A binder for this site on beta-phosphoglucomutase from Bacillaceae faced a problem of mixed chemistry. The surface, built from helices and loops, set greasy side chains among amides and charged groups, and covering the former risked stripping water from the latter. All binding effects described here were predictions, made by evaluating computed structures rather than by measurement.

Target sequence: MKQIKVVIFDMDGVISNTVPLHFETNSRLAKQLGVDFTEEWNQSLQGLSRRKTVDAMIKRCGRTYKEQEIADICEEKNKHYQQLISKLTAEDAQPGIRAFIQQLANRNIPMVIASASQNAELVLTQLQLIDYFQDVVDVTKLKKGKPDPEIFLKAAELAGADPSECVAIEDGEPGLSAILQTEMFSVGVGHEPFLKQADLYLDSTLKLTVEALERALNERQLVLK

Starting minibinder, 63 residues: MSLPEIMDEYIEASRAYREAKREARRNGTSPLLDERRERYVEALSRLLEAQRGLDRSRRDLFR

The binder presented two helices to the target. Each mutant was compared with the parent sequence, meaning the best design up to that point.

## Mutant 1: L47F + R58M

On the binder's second helix, Leu47 rested against the target's Leu122, while Arg58 had no lasting contact. The pair of changes seemed to do little to predicted binding, and the parent sequence was kept. Phe47 reached Gln126 as well as Leu122, and Met58 stayed free. The ring's wider reach brought no evident gain in this combination.

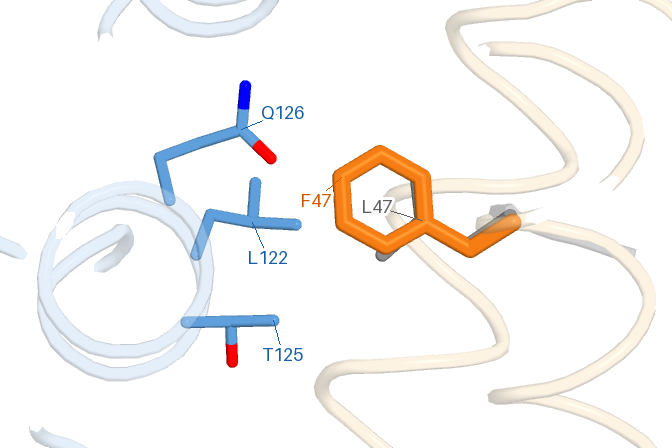
L47F beside Leu122, Thr125 and Gln126, with the old side chain gray, the new one orange and target residues blue. These views use one predicted model apiece and draw its polar contacts as dashes; the text goes by what most predictions agree on, which may be fewer bonds.

## Mutant 2: L3Y + R58F

Leu3, on the first helix, only grazed the target's Ser86, and Arg58 had no steady partner. The prediction was far worse, and the mutant was dropped. It could not be placed reliably on the target. The old contacts were too meagre to explain the loss.

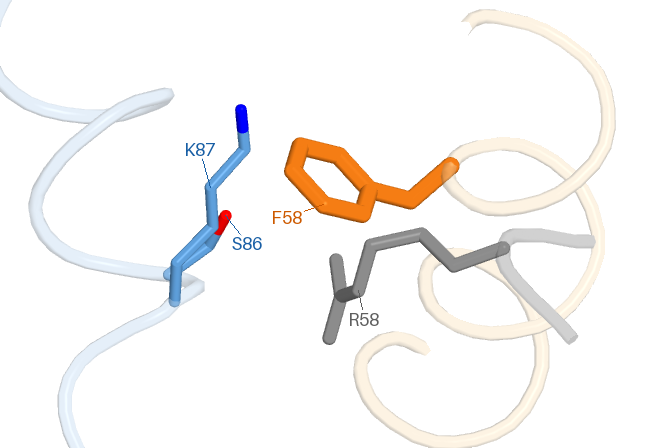
R58F near the target's Ser86 and Lys87, with the mutant overlaid on the parent's pose.

## Mutant 3: M7E + L47I

Met7 lay against the target's Gln82, Ser86 and Leu122, sharing that leucine with the binder's Leu47. With these changes the target was expected to be held more weakly, so neither was kept. The binding mode became uncertain. A carboxylate is costly to bury beside leucine, and isoleucine's branching may also have altered the fit.

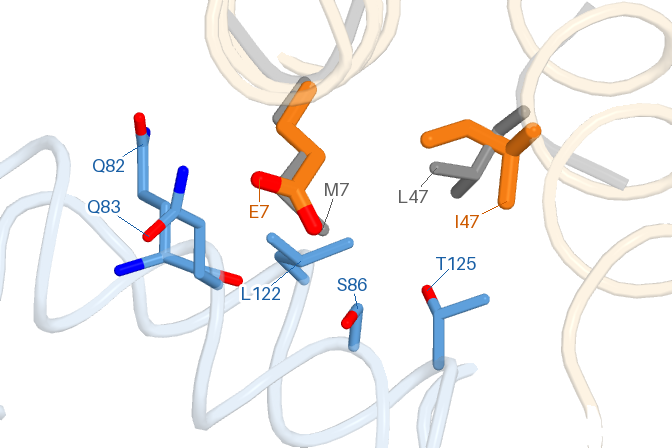
M7E + L47I near the target's Gln82, Ser86, Leu122 and Thr125.

## Mutant 4: R18K + R58Q

Arg18 of the first helix leaned on the target's loop residues Asp135 and Val136, whereas Arg58 was unengaged. The changes seemed to hurt modelled binding badly and were discarded. No dependable complex emerged. Lysine preserved the charge, so arginine's length or flat guanidinium group may have mattered, although Gln58 could not be excluded as a cause.

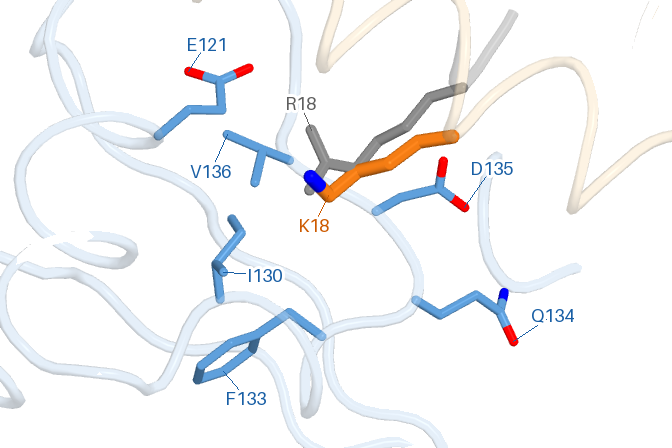
R18K near the target's Phe133, Gln134, Asp135 and Val136.

## Mutant 5: P4M + R22K

On the first helix, Pro4 touched the target's Lys79, while Arg22 lay against Leu158 and formed a salt bridge with Asp135. The computed verdict was much worse, and the parent sequence stood. The mutant had no well-defined position. Lysine may have bridged to the aspartate less effectively, or removing the rigid proline may have disturbed the helix's start.

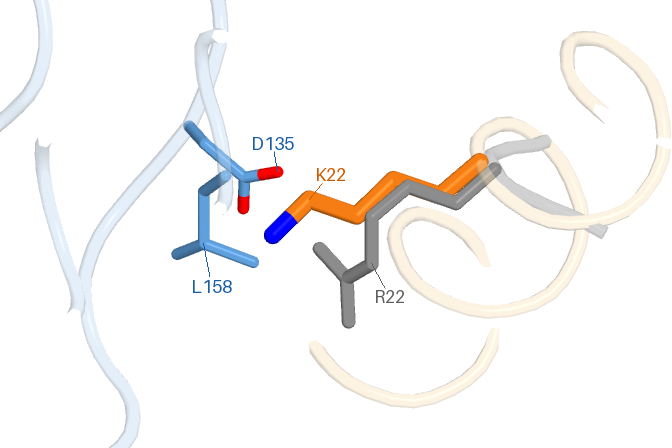
R22K near the target's Asp135 and Leu158, with the mutant superimposed on the parent's pose.

## Mutant 6: R22M + R58S

Arg22, the partner of the target's Asp135 and Leu158, was changed together with the free Arg58. Had this pair been adopted, the predicted hold would have been far weaker. The placement was again unreliable. Methionine could supply a greasy chain for the leucine but no charge for the aspartate, a plausible source of the loss.

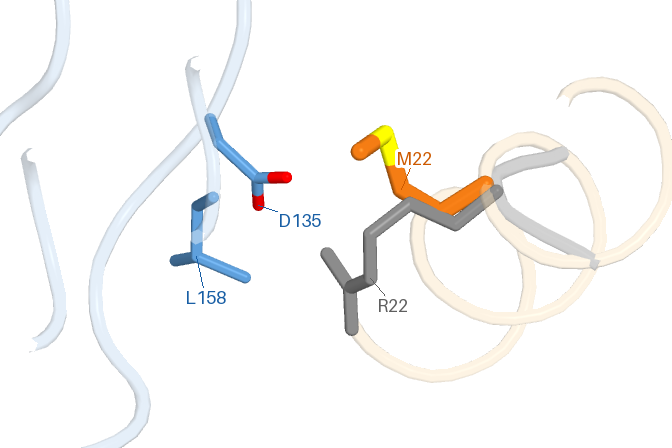
R22M near the target's Asp135 and Leu158, with the mutant laid over the parent's pose.

## Mutant 7: P4H + D55R

Pro4 contacted the target's Lys79, and Asp55, on the second helix, had no regular partner. The changes seemed to help predicted binding greatly, and the mutant became the parent sequence. His4 kept the Lys79 contact and added a hydrogen bond to Gln82, which proline's side chain cannot make. The binder's Ser14 also came against the target's Glu121. Arg55 made no steady contact, but reversing that charge may have favored the approach to a target rich in acidic residues, so the credit could not be divided.

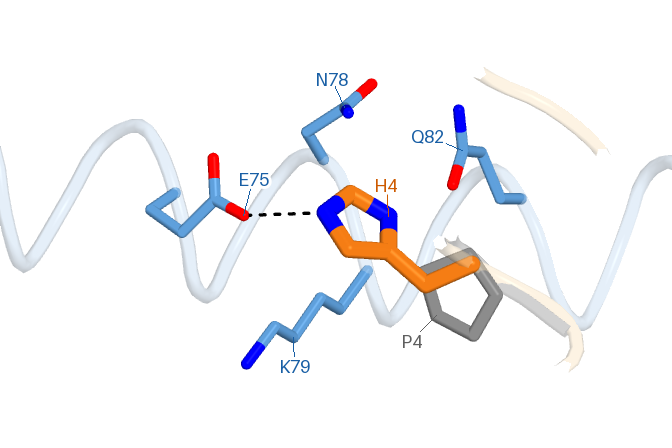
P4H near the target's Glu75, Asn78, Lys79 and Gln82.

## Mutant 8: Y10F + R58G

Tyr10, on the first helix, covered the target's Leu122 and Thr125 and hydrogen-bonded to the threonine. Arg58 now brushed the target's Lys87. The prediction came out better, and both changes were carried forward. Phe10 gave up the hydrogen bond but retained both neighbors and reached Glu121, while Gly58 touched nothing. The hydroxyl was apparently dispensable, and removing an arginine near a lysine may have eased repulsion.

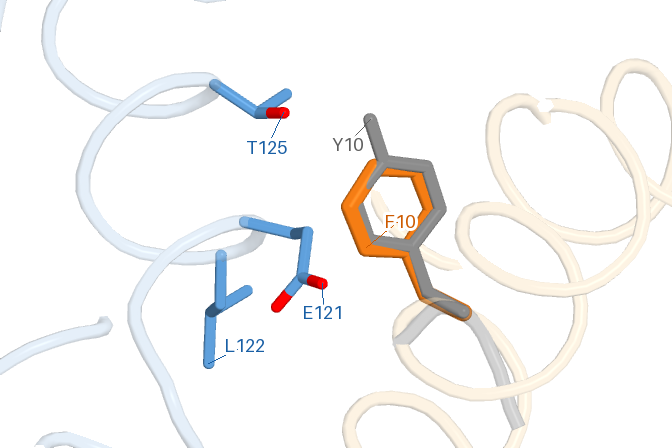
Y10F beside the target's Glu121, Leu122 and Thr125.

## Mutant 9: S14N + R22K

Ser14 sat against the target's Glu121, and Arg22 still joined Asp135 and Leu158. This mutant was expected to hold the target far more weakly and was set aside. Its docking was uncertain. R22K had now accompanied a large loss with two different partners, which suggested that charge alone was insufficient there, though the larger Asn14 may also have crowded its site.

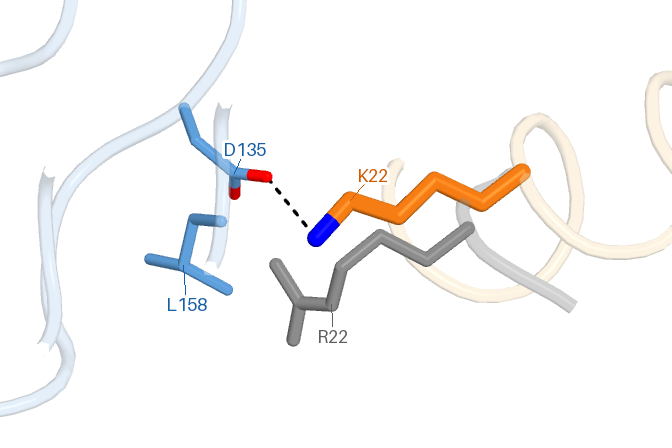
R22K beside the target's Asp135 and Leu158.

## Mutant 10: M7F + I11V

Met7 spanned the target's Gln82, Ser86 and Leu122, and Ile11, one turn along, met Asn119 and Leu122. The changes seemed to harm computed binding severely and were not retained. No trustworthy arrangement was found. Both replacements were hydrophobic, so shape was the likelier problem: a rigid ring replaced a flexible chain, and valine shortened the reach toward Leu122.

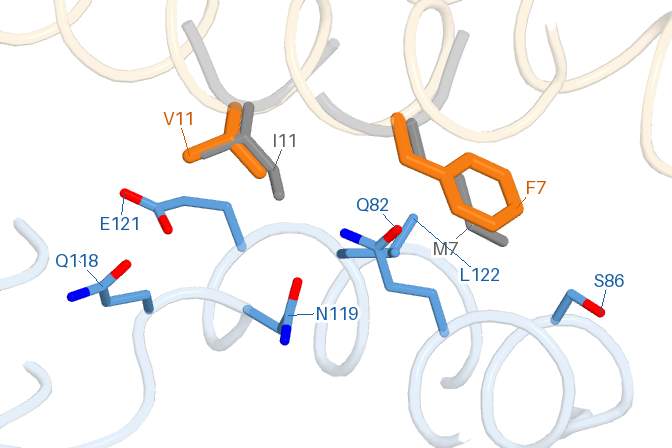
M7F + I11V near the target's Gln82, Ser86, Asn119 and Leu122.

## Mutant 11: D8N + F10L

Asp8, on the first helix, hydrogen-bonded to the target's Gln82, while Phe10 lay across Glu121, Leu122 and Thr125. The call was for better predicted binding, and this became the parent sequence. Asn8 preserved the hydrogen bond without the charge, and Leu10 retained only Thr125. The binder's Gln51 gained a hydrogen bond to the backbone of Ser86, while Leu47 eased away from Leu122. A neutral amide may have been cheaper to bury, or the smaller leucine may have let the helices settle differently.

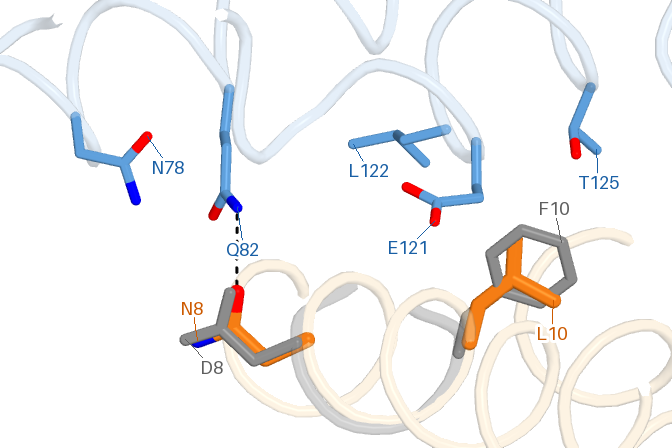
D8N + F10L near the target's Gln82, Glu121, Leu122 and Thr125.

## Mutant 12: H4K + L44F

His4 touched the target's Lys79 and hydrogen-bonded to Gln82, while Leu44, on the second helix, skimmed Thr125. Adopting these changes would have greatly loosened the modelled hold, so the parent sequence remained. The complex was poorly defined. Lys4 would have put a positive charge near Lys79, and Phe44 may have been too bulky.

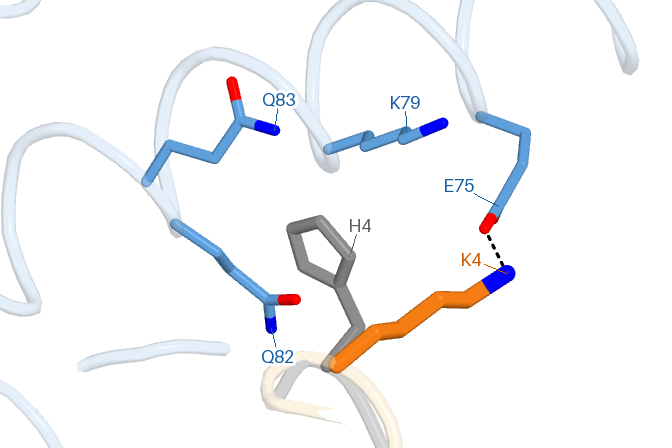
H4K near the target's Glu75, Lys79, Gln82 and Gln83.

## Mutant 13: L47F + Q51I

Leu47 now lay only loosely against the target's Leu122, Thr125 and Gln126. Gln51, a turn away, hydrogen-bonded to Gln126 and the backbone of Ser86. The changes seemed to help predicted binding, and both entered the parent sequence.

Phe47 engaged all those loose neighbors, and Ile51 traded the hydrogen bonds for contact with Ser86. Elsewhere on the binder, Leu10 shifted from Thr125 to Leu122, Ile11 left Asn119, and Arg55 hydrogen-bonded to the backbone of Leu88. Closer nonpolar packing probably outweighed the lost bonds. Since L47F had brought no gain in the first mutant, any benefit from it may have depended on Ile51 or the intervening changes.

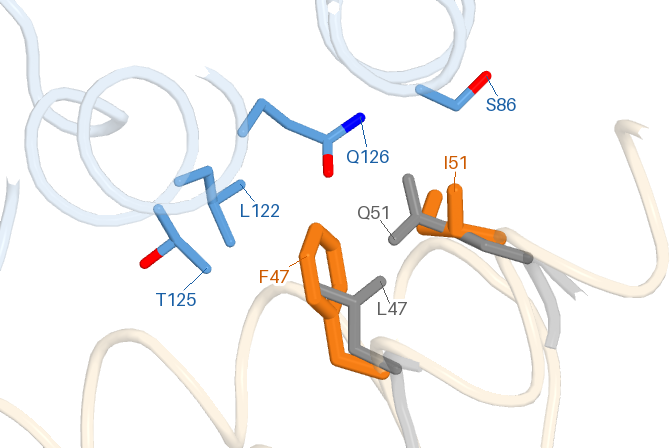
L47F + Q51I beside the target's Ser86, Leu122, Thr125 and Gln126.

## Mutant 14: R22E + F47H

Arg22 formed its salt bridge with the target's Asp135, and Phe47 covered Leu122, Thr125 and Gln126. The predicted result was far worse, and the pair was rejected. No credible placement remained. Glutamate would have faced a like charge, while histidine offered a smaller, more polar ring to the leucine; either could have been responsible.

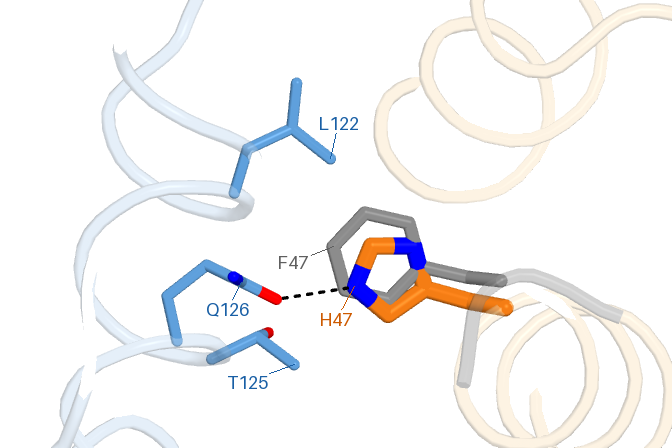
F47H near the target's Leu122, Thr125 and Gln126.

## Mutant 15: R15M + L54M

Arg15, on the first helix, formed salt bridges with the target's Glu121 and Asp138 and hydrogen-bonded to the backbone of Gln118. Leu54, on the second, just reached Ser86. The target was expected to be held more weakly, and the changes were abandoned. Met15 kept only a nonpolar contact with Asp138, while Met54 settled against Ser86. The binder's Ser14 and Arg18 took up polar bonds to Glu121, but these apparently did not replace the network around Arg15.

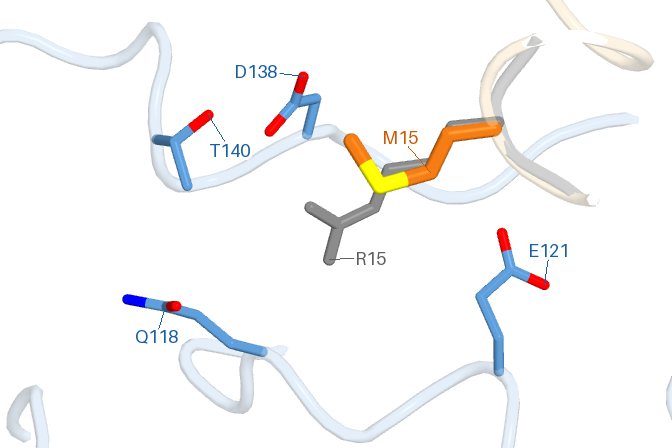
R15M near the target's Gln118, Glu121, Asp138 and Thr140.

## Mutant 16: S14K + E19A

On the first helix, Ser14 adjoined the target's Glu121, and Glu19 formed a salt bridge with Lys141. The changes seemed to hurt computed binding greatly and were left behind. Lys14 touched Glu121 and Ile130 and paired with Asp131, but Ala19 lost the link to Lys141. The binder also lost the bridge from Arg25 to Asp135, the Phe47 contact with Thr125, and the Arg55 bond to Leu88. The new ion pair may have come at the expense of the wider fit.

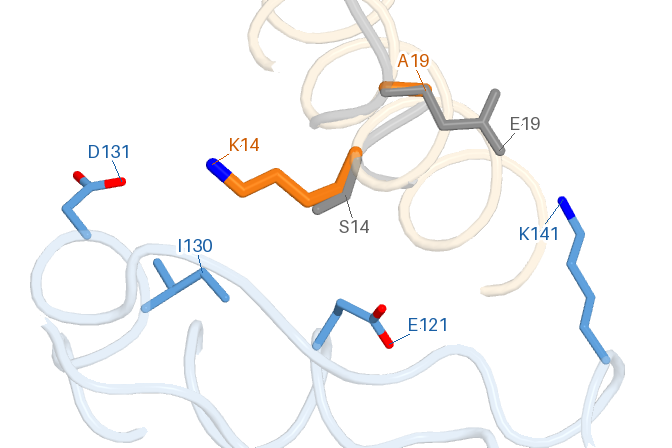
S14K + E19A near the target's Glu121, Ile130, Asp131 and Lys141.

## Mutant 17: L3Y + R15Y

Leu3 lightly touched the target's Ser86, while Arg15 tied together Gln118, Glu121 and Asp138. The prediction was much worse, so the parent sequence stayed. The binder adopted a different pose, with Tyr3 against Lys79 and hydrogen-bonded to Gln82, and Tyr15 without a lasting partner. Losing the arginine probably removed an anchor, although L3Y had also accompanied a large loss earlier.

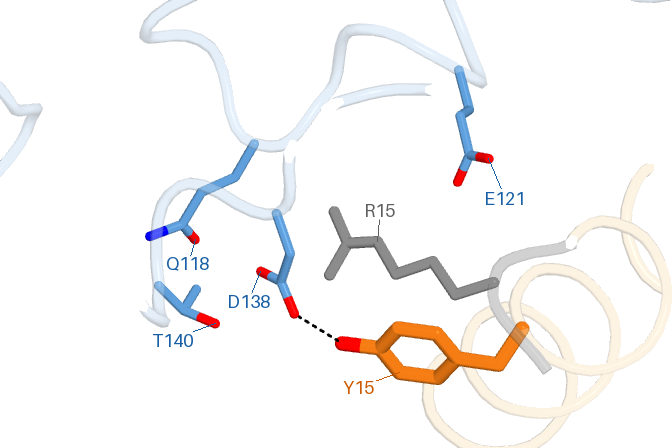
R15Y near the target's Gln118, Glu121, Asp138 and Thr140.

## Mutant 18: M7Y + R25L

Met7 nestled among the target's Gln82, Ser86 and Leu122. Arg25, farther along the first helix, touched Gln134 and formed a salt bridge with Asp135. With this pair the predicted hold was far weaker, and it was not adopted. The binder lay differently, leaving Tyr7 disengaged and Leu25 against Pro110 and Gln134. A ring may again have fitted poorly at position 7, and leucine could not pair with the aspartate.

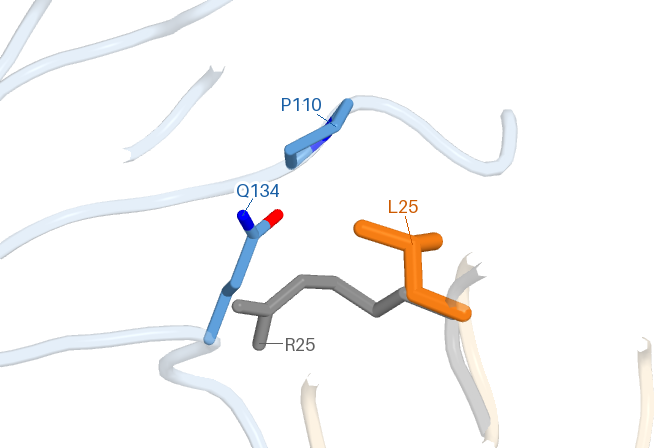
R25L near the target's Pro110 and Gln134, with the parent binder overlaid on the new pose.

## What the target favored

The best design overall was mutant 13, which carried P4H + D8N + Y10L + L47F + Q51I + D55R + R58G. Its interface was modelled with confidence, and it was predicted to bind far better than the starting design.

Final sequence: MSLHEIMNELIEASRAYREAKREARRNGTSPLLDERRERYVEALSRFLEAIRGLRRSGRDLFR

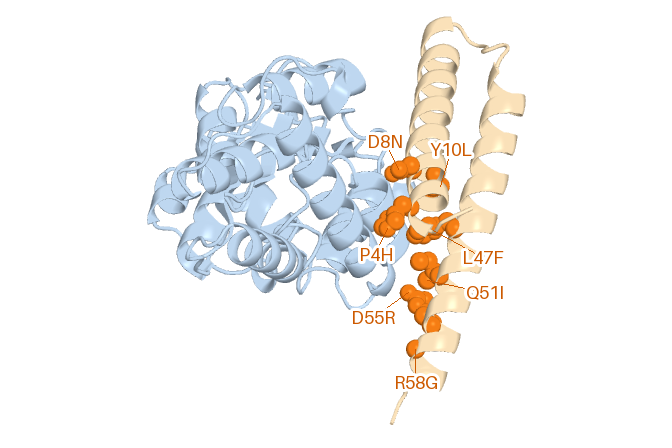
The final complex, with the target pale blue, the binder pale orange and side chains that differ from the start as orange spheres.

The predictions favored a nonpolar cluster around the target's Leu122, supplied by the binder's flexible Met7, aliphatic Leu10 and Ile11, and aromatic Phe47, with Ile51 against Ser86. Beside it, they favored hydrogen-bonding side chains, His4 and Asn8, for the target's Gln82. Along the acidic stretch they favored arginine, at binder position 15 for Glu121 and Asp138 and at 22 and 25 for Asp135. Arg18 and Arg55 bonded to the target's backbone, and Glu19 complemented its Lys141.

Because changes came in pairs, the individual preferences remained inferences. The predictions argued against replacing the first helix's interface arginines, even with lysine at 18 or 22. They also disfavored a ring or a negative charge at position 7, tyrosine at 3, lysine at 4, and side chains larger than serine at 14.